The target is a Rap1a immunity protein domain-containing protein from Chromatiaceae.

Target sequence: MMKTHALPLALLCAATLASQGAGATDEASFRFDTTANLYEVCALTEDSPGFVVANQACRAFIEATVQYHDEISARRKLKRLVCYPKGTTIEDGKQVFIAWADRQSDDAKLMAEQPVVGLVRALAAKYPCERR

Starting antibody Fv, numbered sequentially along each chain: VH: QVQLQQSDAELVKPGASVKISCKASGYTFTDYWMHWVKQKPEQGLEWIGYISLKKDEIKYNEKFKGKATLTADKSSSTAYMQLNSLTSEDSAVYFCKMSGLGYWGQGTTLTVSS VL: DIVMTQSQKFMSTSLGNRVSVTCKASQNVKFFVAWFQQKPGQSPKTLIYSSRSKLSGVPDRFTGSGSGTDFTLTINNVQSEDLAEYFCQQDRSKPYTFGGGTKLEIK

The two are predicted to dock like this:
Amino acid sequence: MMKTHALPLALLCAATLASQGAGATDEASFRFDTTANLYEVCALTEDSPGFVVANQACRAFIEATVQYHDEISARRKLKRLVCYPKGTTIEDGKQVFIAWADRQSDDAKLMAEQPVVGLVRALAAKYPCERR
Amino acid sequence: QVQLQQSDAELVKPGASVKISCKASGYTFTDYWMHWVKQKPEQGLEWIGYISLKKDEIKYNEKFKGKATLTADKSSSTAYMQLNSLTSEDSAVYFCKMSGLGYWGQGTTLTVSS
Amino acid sequence: DIVMTQSQKFMSTSLGNRVSVTCKASQNVKFFVAWFQQKPGQSPKTLIYSSRSKLSGVPDRFTGSGSGTDFTLTINNVQSEDLAEYFCQQDRSKPYTFGGGTKLEIK
């Protein structure tokens, strides 16, 4: 049940990431302002404090993004940006995003983009569509 | 309410083995990893390894392979670390640590003396 | 092994002041750094994980910051109970390694 969309993107200026106690794993500060924030939330391991809440937030974000992309593409006949195989799971998408964001973590422009944009970039890189 | 209660201090002879316990309470024992840490004044803190019942996984710092053996008993919510072939270099305070909620045991002092 | 360096072994400050404890990693550890407080005669207590995320019950005056290789624990409005040794640890790559510690004295 894996579906998603990458928005066409203007590159953002460098963003400052300095914020007191704004770690992605604190329940009071689960903010999805940037791709970097989503990466911090999704990349927590089972050993980290706050993992249960962070994992739920990560998976919910991914599921909502995928559902929206799939629904809008189908209803509006928009071209799909992500074409994953049948049986692809939300957990697969999570791991794809973590791996992509880990590789891109030094790219300030990419990491400052909206989280849905970073997520869709990661999924589209892994699950490209055929052009026909 | 979370508590990690470690076994009492040990005084042992070189060449012996010791098994340090860490009894957990106030949380679901099998959901969280248990780490072990060695502290010596001149060497600071060293990570020994962890046992994860959730992942069915045990990992060691290479320096402690063969020295330390990590086990756990689900029914008593207790983690154990056995240290073998003790020498004076093993004299230290040993902590269990549950990273998932950020709790540490009170420490167990091990003295290896002939 | 990744070396975590706390260049200041000792720091001295007065009540109400702001102090910053620094930690430098020998390799990029992203945001995988934790901070611990150890008061004399006690076991360590976890303050911060993932560079800046506070554990429940940690006072607001403690903040963590940094990513990559340079990390800071800042204590605002230092209180007498903050007399302790502070350690950083990376958990990006095994073996997980600790900094050498910074002892904070309160005048």

All structures and outcomes here are computed by a model, and none is measured in a lab.

Problem. The first design combines heavy-chain W33H and S52Y with light-chain S53Y. W33, in CDR-H1, rests against target E46 and D47, while neither serine makes a steady contact. What happens to predicted binding?

Solution. The design is predicted to improve binding and becomes the baseline. The pose shifts, with H33 keeping the tryptophan's partners. Y52 meets target E46, which also gains a salt bridge from heavy-chain K55. Y53 lies against target S29, F30 and E40, hydrogen-bonding to E40. The tyrosines plausibly reach surface that the serines cannot, though no mutation can be credited alone.

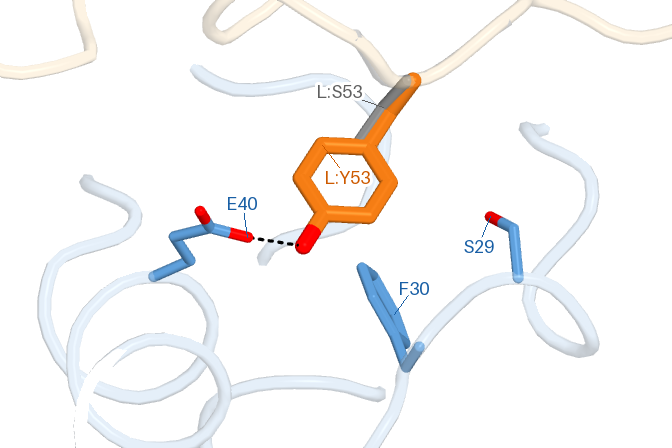
Light-chain S53Y near target S29, F30 and E40, with the old binder overlaid on the new pose (old side chain gray, new orange, target blue). Here and below, any dashes link polar atoms that lie close in one sampled model; a bond that most other predictions lack is treated as absent in the text.

Problem. What follows from light-chain F31N, Y49H and Y53F together? F31, in CDR-L1, sits against target Y39 and E40, framework Y49 against L44 and P49, and Y53 supplies the hydrogen bond to E40.

Solution. This design is far less likely to bind, by the model. H49 hydrogen-bonds to target T25 and the P49 backbone, but N31 only grazes E40. F53 still packs but cannot hydrogen-bond, and light-chain R92 loses its salt bridge to target D102. Weaker contact with the target's helices may outweigh the gains on its loops.

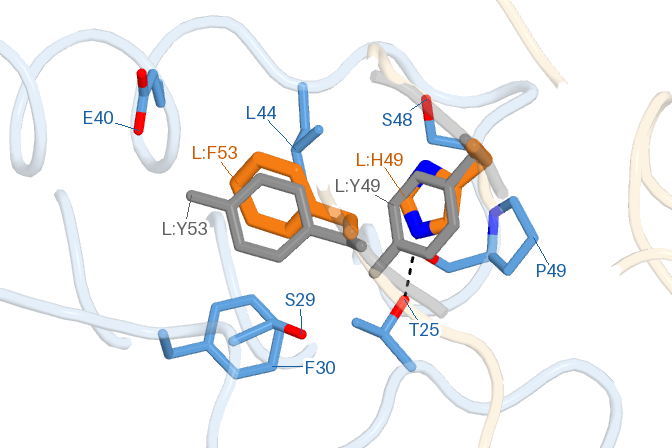
Light-chain Y53F and Y49H near target T25, S29, F30, E40, L44 and P49.

Problem. Light-chain Y49K alone replaces the ring lying on target L44 and P49. How does lysine compare?

Solution. It is predicted to impair binding severely, and the model cannot place the binder with confidence. A flexible, charged side chain is probably a poor substitute for a broad ring against these nonpolar residues.

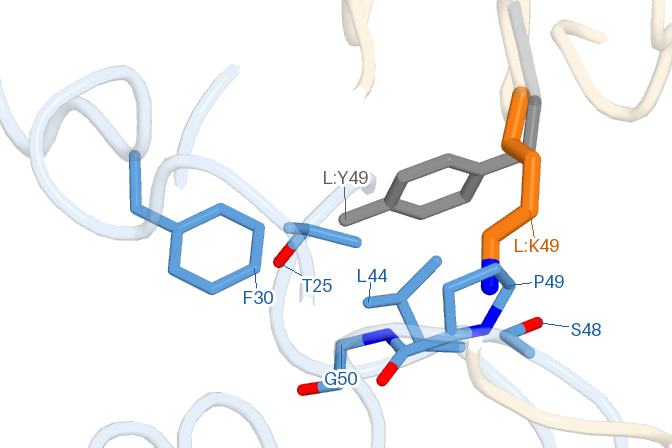
Light-chain Y49K overlaid on the earlier pose, near target L44, S48 and P49.

Problem. Consider heavy-chain Y32F with light-chain S50Y and L55D. S50, in CDR-L2, brushes target L44 and S48, and the other two have no steady contact. What is the effect?

Solution. The calculation strongly disfavors the combination. Y50 packs against target L44 and hydrogen-bonds to the A43 backbone, D55 grazes P49, and F32 stays out of contact. The pose shifts, perhaps to accommodate the bulkier Y50, but the contacts do not explain the loss.

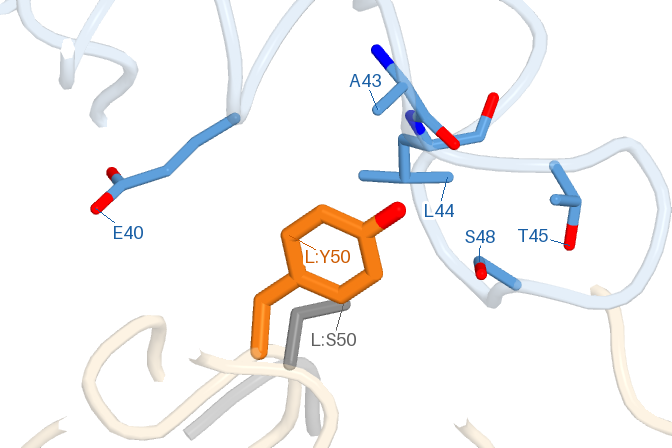
Light-chain S50Y near target A43, L44 and S48.

Problem. Light-chain F31Y adds a hydroxyl to the ring that meets target Y39 and E40. Does it matter?

Solution. It is expected to hurt a great deal. Y31 keeps the same partners in a shifted pose, so the contacts offer no clear cause. Possibly this helical patch suits a wholly nonpolar ring, which would also fit the asparagine result.

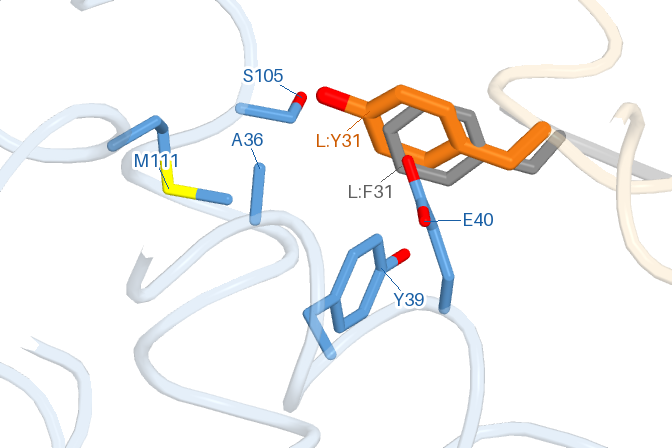
Light-chain F31Y near target A36, Y39, E40, S105 and M111.

Problem. Heavy-chain G100S joins light-chain Y49S and Y96W. G100, in CDR-H3, skims target D47, S48 and P49. Y49 covers L44 and P49, and Y96, in CDR-L3, lightly touches D47. How does the design fare?

Solution. It is predicted to weaken binding sharply. In a shifted pose, S100 hydrogen-bonds to the target's E46 backbone and W96 leans on D47, but S49 reaches only P49. Losing the tyrosine ring is a plausible cause, as with lysine, although the other mutations may contribute.

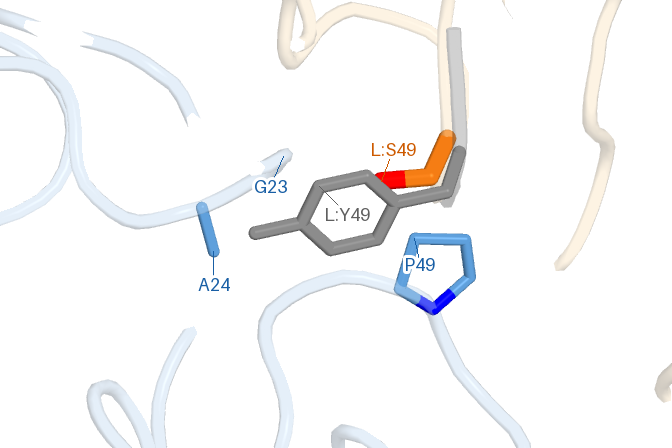
Light-chain Y49S near target G23, A24 and P49, with the old binder overlaid on the new pose.

Problem. Heavy-chain S99R and light-chain F31K and S50R all add positive charge. S99 hydrogen-bonds to the side chain and backbone of target D47, F31 contacts Y39 and E40, and S50 brushes L44 and S48. How does this acidic surface respond?

Solution. By the model, the design is much less likely to bind, and no reliable pose emerges. Long side chains may crowd the places the serines occupy, and the ring at 31 is gone. Opposite charge is apparently not enough.

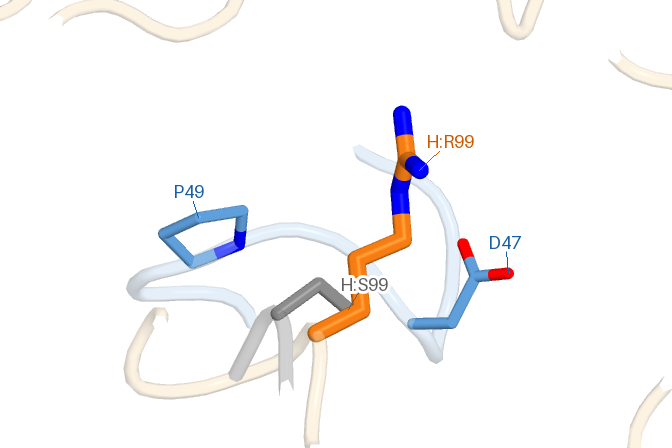
Heavy-chain S99R near target D47 and P49.

Problem. What do light-chain F32Q, R52M and R92H do? F32 rests on target A43, while R52 and R92 form salt bridges with target E40 and D102, respectively.

Solution. The set is heavily disfavored by the calculation. M52 touches E40 without pairing its charge, H92 has no steady contact, and Q32 only grazes T45. Hydrogen bonds from light-chain K30 to target S105 and from Y53 to E40 also disappear. The lost salt bridges are a likely cause, though neither is tested alone.

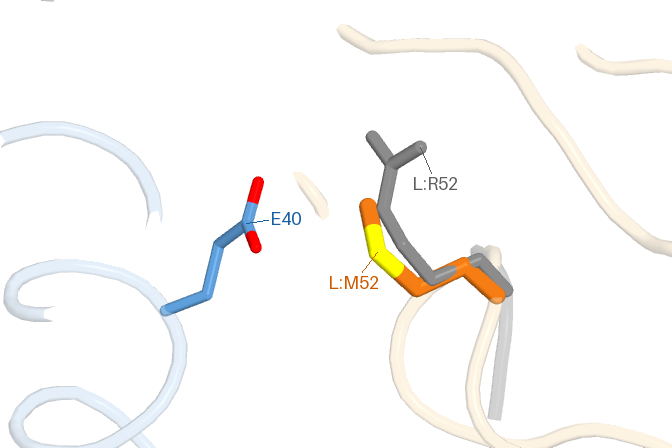
Light-chain R52M beside target E40.

Problem. Heavy-chain Y27F removes a hydroxyl from a CDR-H1 residue with no steady target contact. What is the outcome?

Solution. The mutation is predicted to strengthen binding and is carried into the baseline. F27 makes no steady contact either, but heavy-chain G100 regains a backbone-to-backbone hydrogen bond with target D47 that the starting antibody has. The effect seems indirect, perhaps through how the heavy-chain loops settle.

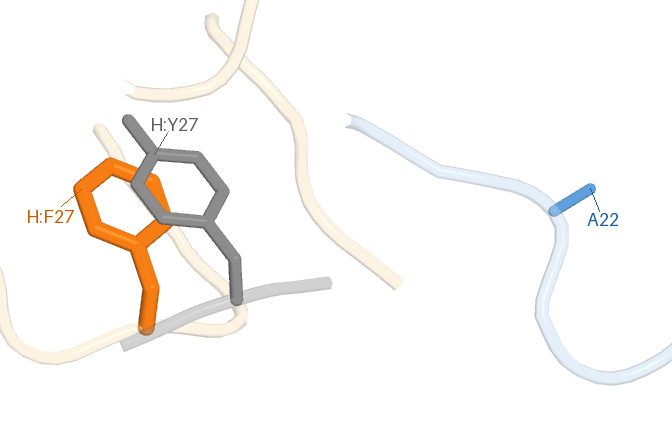
Heavy-chain Y27F near target A22.

Problem. Light-chain Y96 has no steady contact in this baseline, though it lies near target D47. What does Y96R do?

Solution. It is expected to hurt. R96 forms a salt bridge with D47 and a hydrogen bond with T45, but the pose shifts. Heavy-chain H35 trades its hydrogen bond to the D47 side chain for one to the backbone, G100 switches from D47 to S48, and Y52 loses its hydrogen bond to E46. The arginine seems to disturb an arrangement worth more than its new contacts.

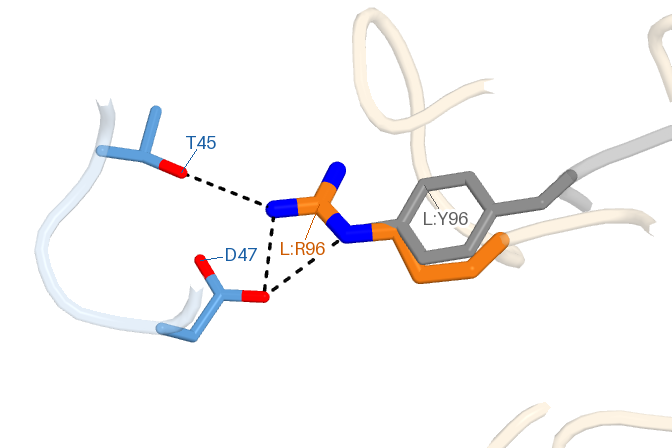
Light-chain Y96R near target T45 and D47.

Problem. Now light-chain Y96R comes with light-chain K54R and heavy-chain L101E. None of the original residues contacts the target steadily. What results?

Solution. The model predicts greatly impaired binding. R96 again pairs with target D47, and the same heavy-chain hydrogen bonds are displaced. R54 stays out of contact, and E101 grazes target G50. Placing a negative charge near an acidic loop may add to the cost, but L101E is not isolated.

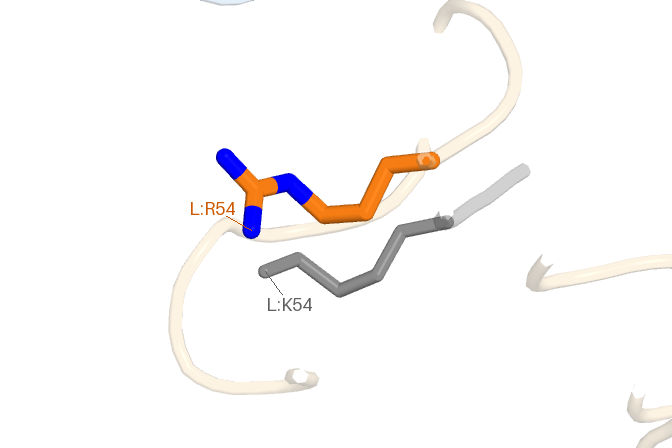
Light-chain K54R, with no target residue close enough to draw.

Problem. Light-chain S93T adds a methyl group at a CDR-L3 position without steady target contact. Does the prediction move?

Solution. Predicted binding is essentially unchanged, and the baseline stays. T93 also lies clear of the target, which probably explains the indifference.

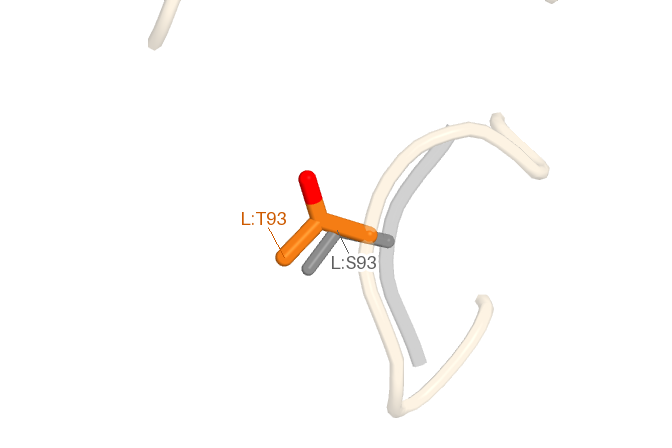
Light-chain S93T, with no target residue close enough to draw.

Problem. Heavy-chain Y103, in CDR-H3, just touches target G23. How does Y103F compare?

Solution. The calculation rates it about the same, so it is not kept. F103 loses the glancing contact, which presumably contributes little.

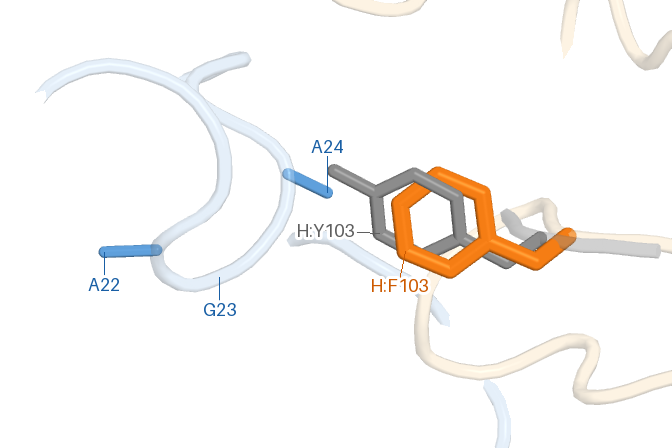
Heavy-chain Y103F near target A22, G23 and A24.

Problem. Light-chain F32Q, K54R and Y96R are combined. F32 now only brushes target A43, and the other two lack steady contacts. What is predicted?

Solution. The design is less likely to bind, by the model. Q32 hydrogen-bonds to the target's A43 backbone, R54 grazes A28 and S29, and R96 pairs with D47. The pose shifts, and heavy-chain H35 and G100 again lose their original hydrogen bonds to D47, suggesting the same cost as Y96R alone.

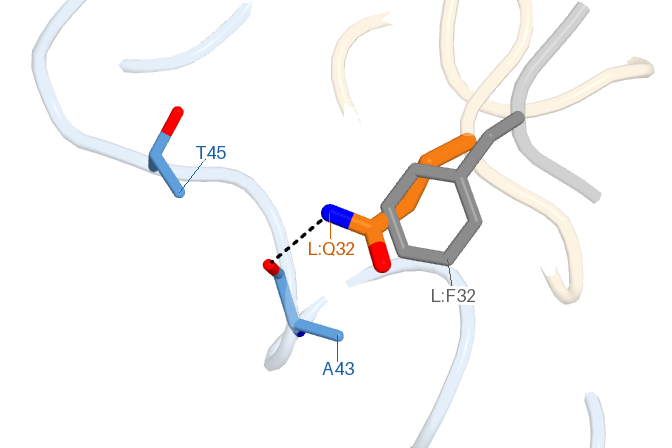
Light-chain F32Q near target A43 and T45.

The best design carries heavy-chain Y27F, W33H and S52Y and light-chain S53Y. It is predicted to bind better than the start, with moderate confidence in the modelled interface.

Final sequence: VH: QVQLQQSDAELVKPGASVKISCKASGFTFTDYHMHWVKQKPEQGLEWIGYIYLKKDEIKYNEKFKGKATLTADKSSSTAYMQLNSLTSEDSAVYFCKMSGLGYWGQGTTLTVSS VL: DIVMTQSQKFMSTSLGNRVSVTCKASQNVKFFVAWFQQKPGQSPKTLIYSSRYKLSGVPDRFTGSGSGTDFTLTINNVQSEDLAEYFCQQDRSKPYTFGGGTKLEIK

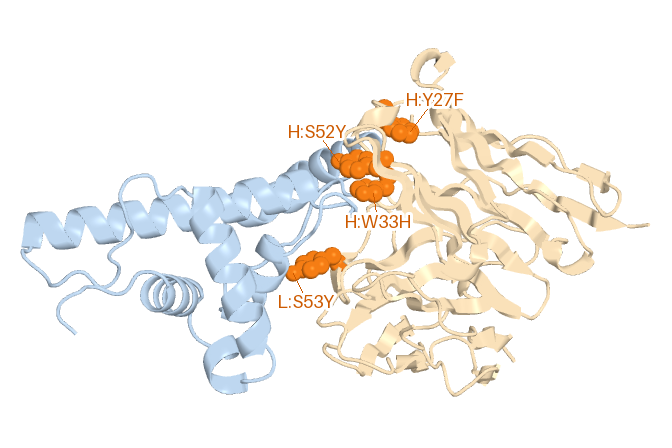
The final complex, with the target pale blue, the binder pale orange and the changed side chains as orange spheres.

At the target's E46–D47 loop, the predictions favor close packing and hydrogen bonds from heavy-chain H33, H35, Y52, S99 and G100, with K55 pairing with E46. They also favor phenylalanine over tyrosine at heavy-chain 27, just outside the interface.

On the light chain, they favor phenylalanine at 31 against target Y39, E40 and A43, tyrosine at 49 against P49, and tyrosine at 53 across S29, F30 and E40. The best design also retains R52 and R92 opposite target E40 and D102, and K30 hydrogen-bonded to S105.

The calculations argue against replacing light-chain F31 or Y49, stripping both arginines, or introducing an arginine beside target D47. On this target, a new contact is often predicted to bring no benefit when it comes with a shift that disturbs existing ones.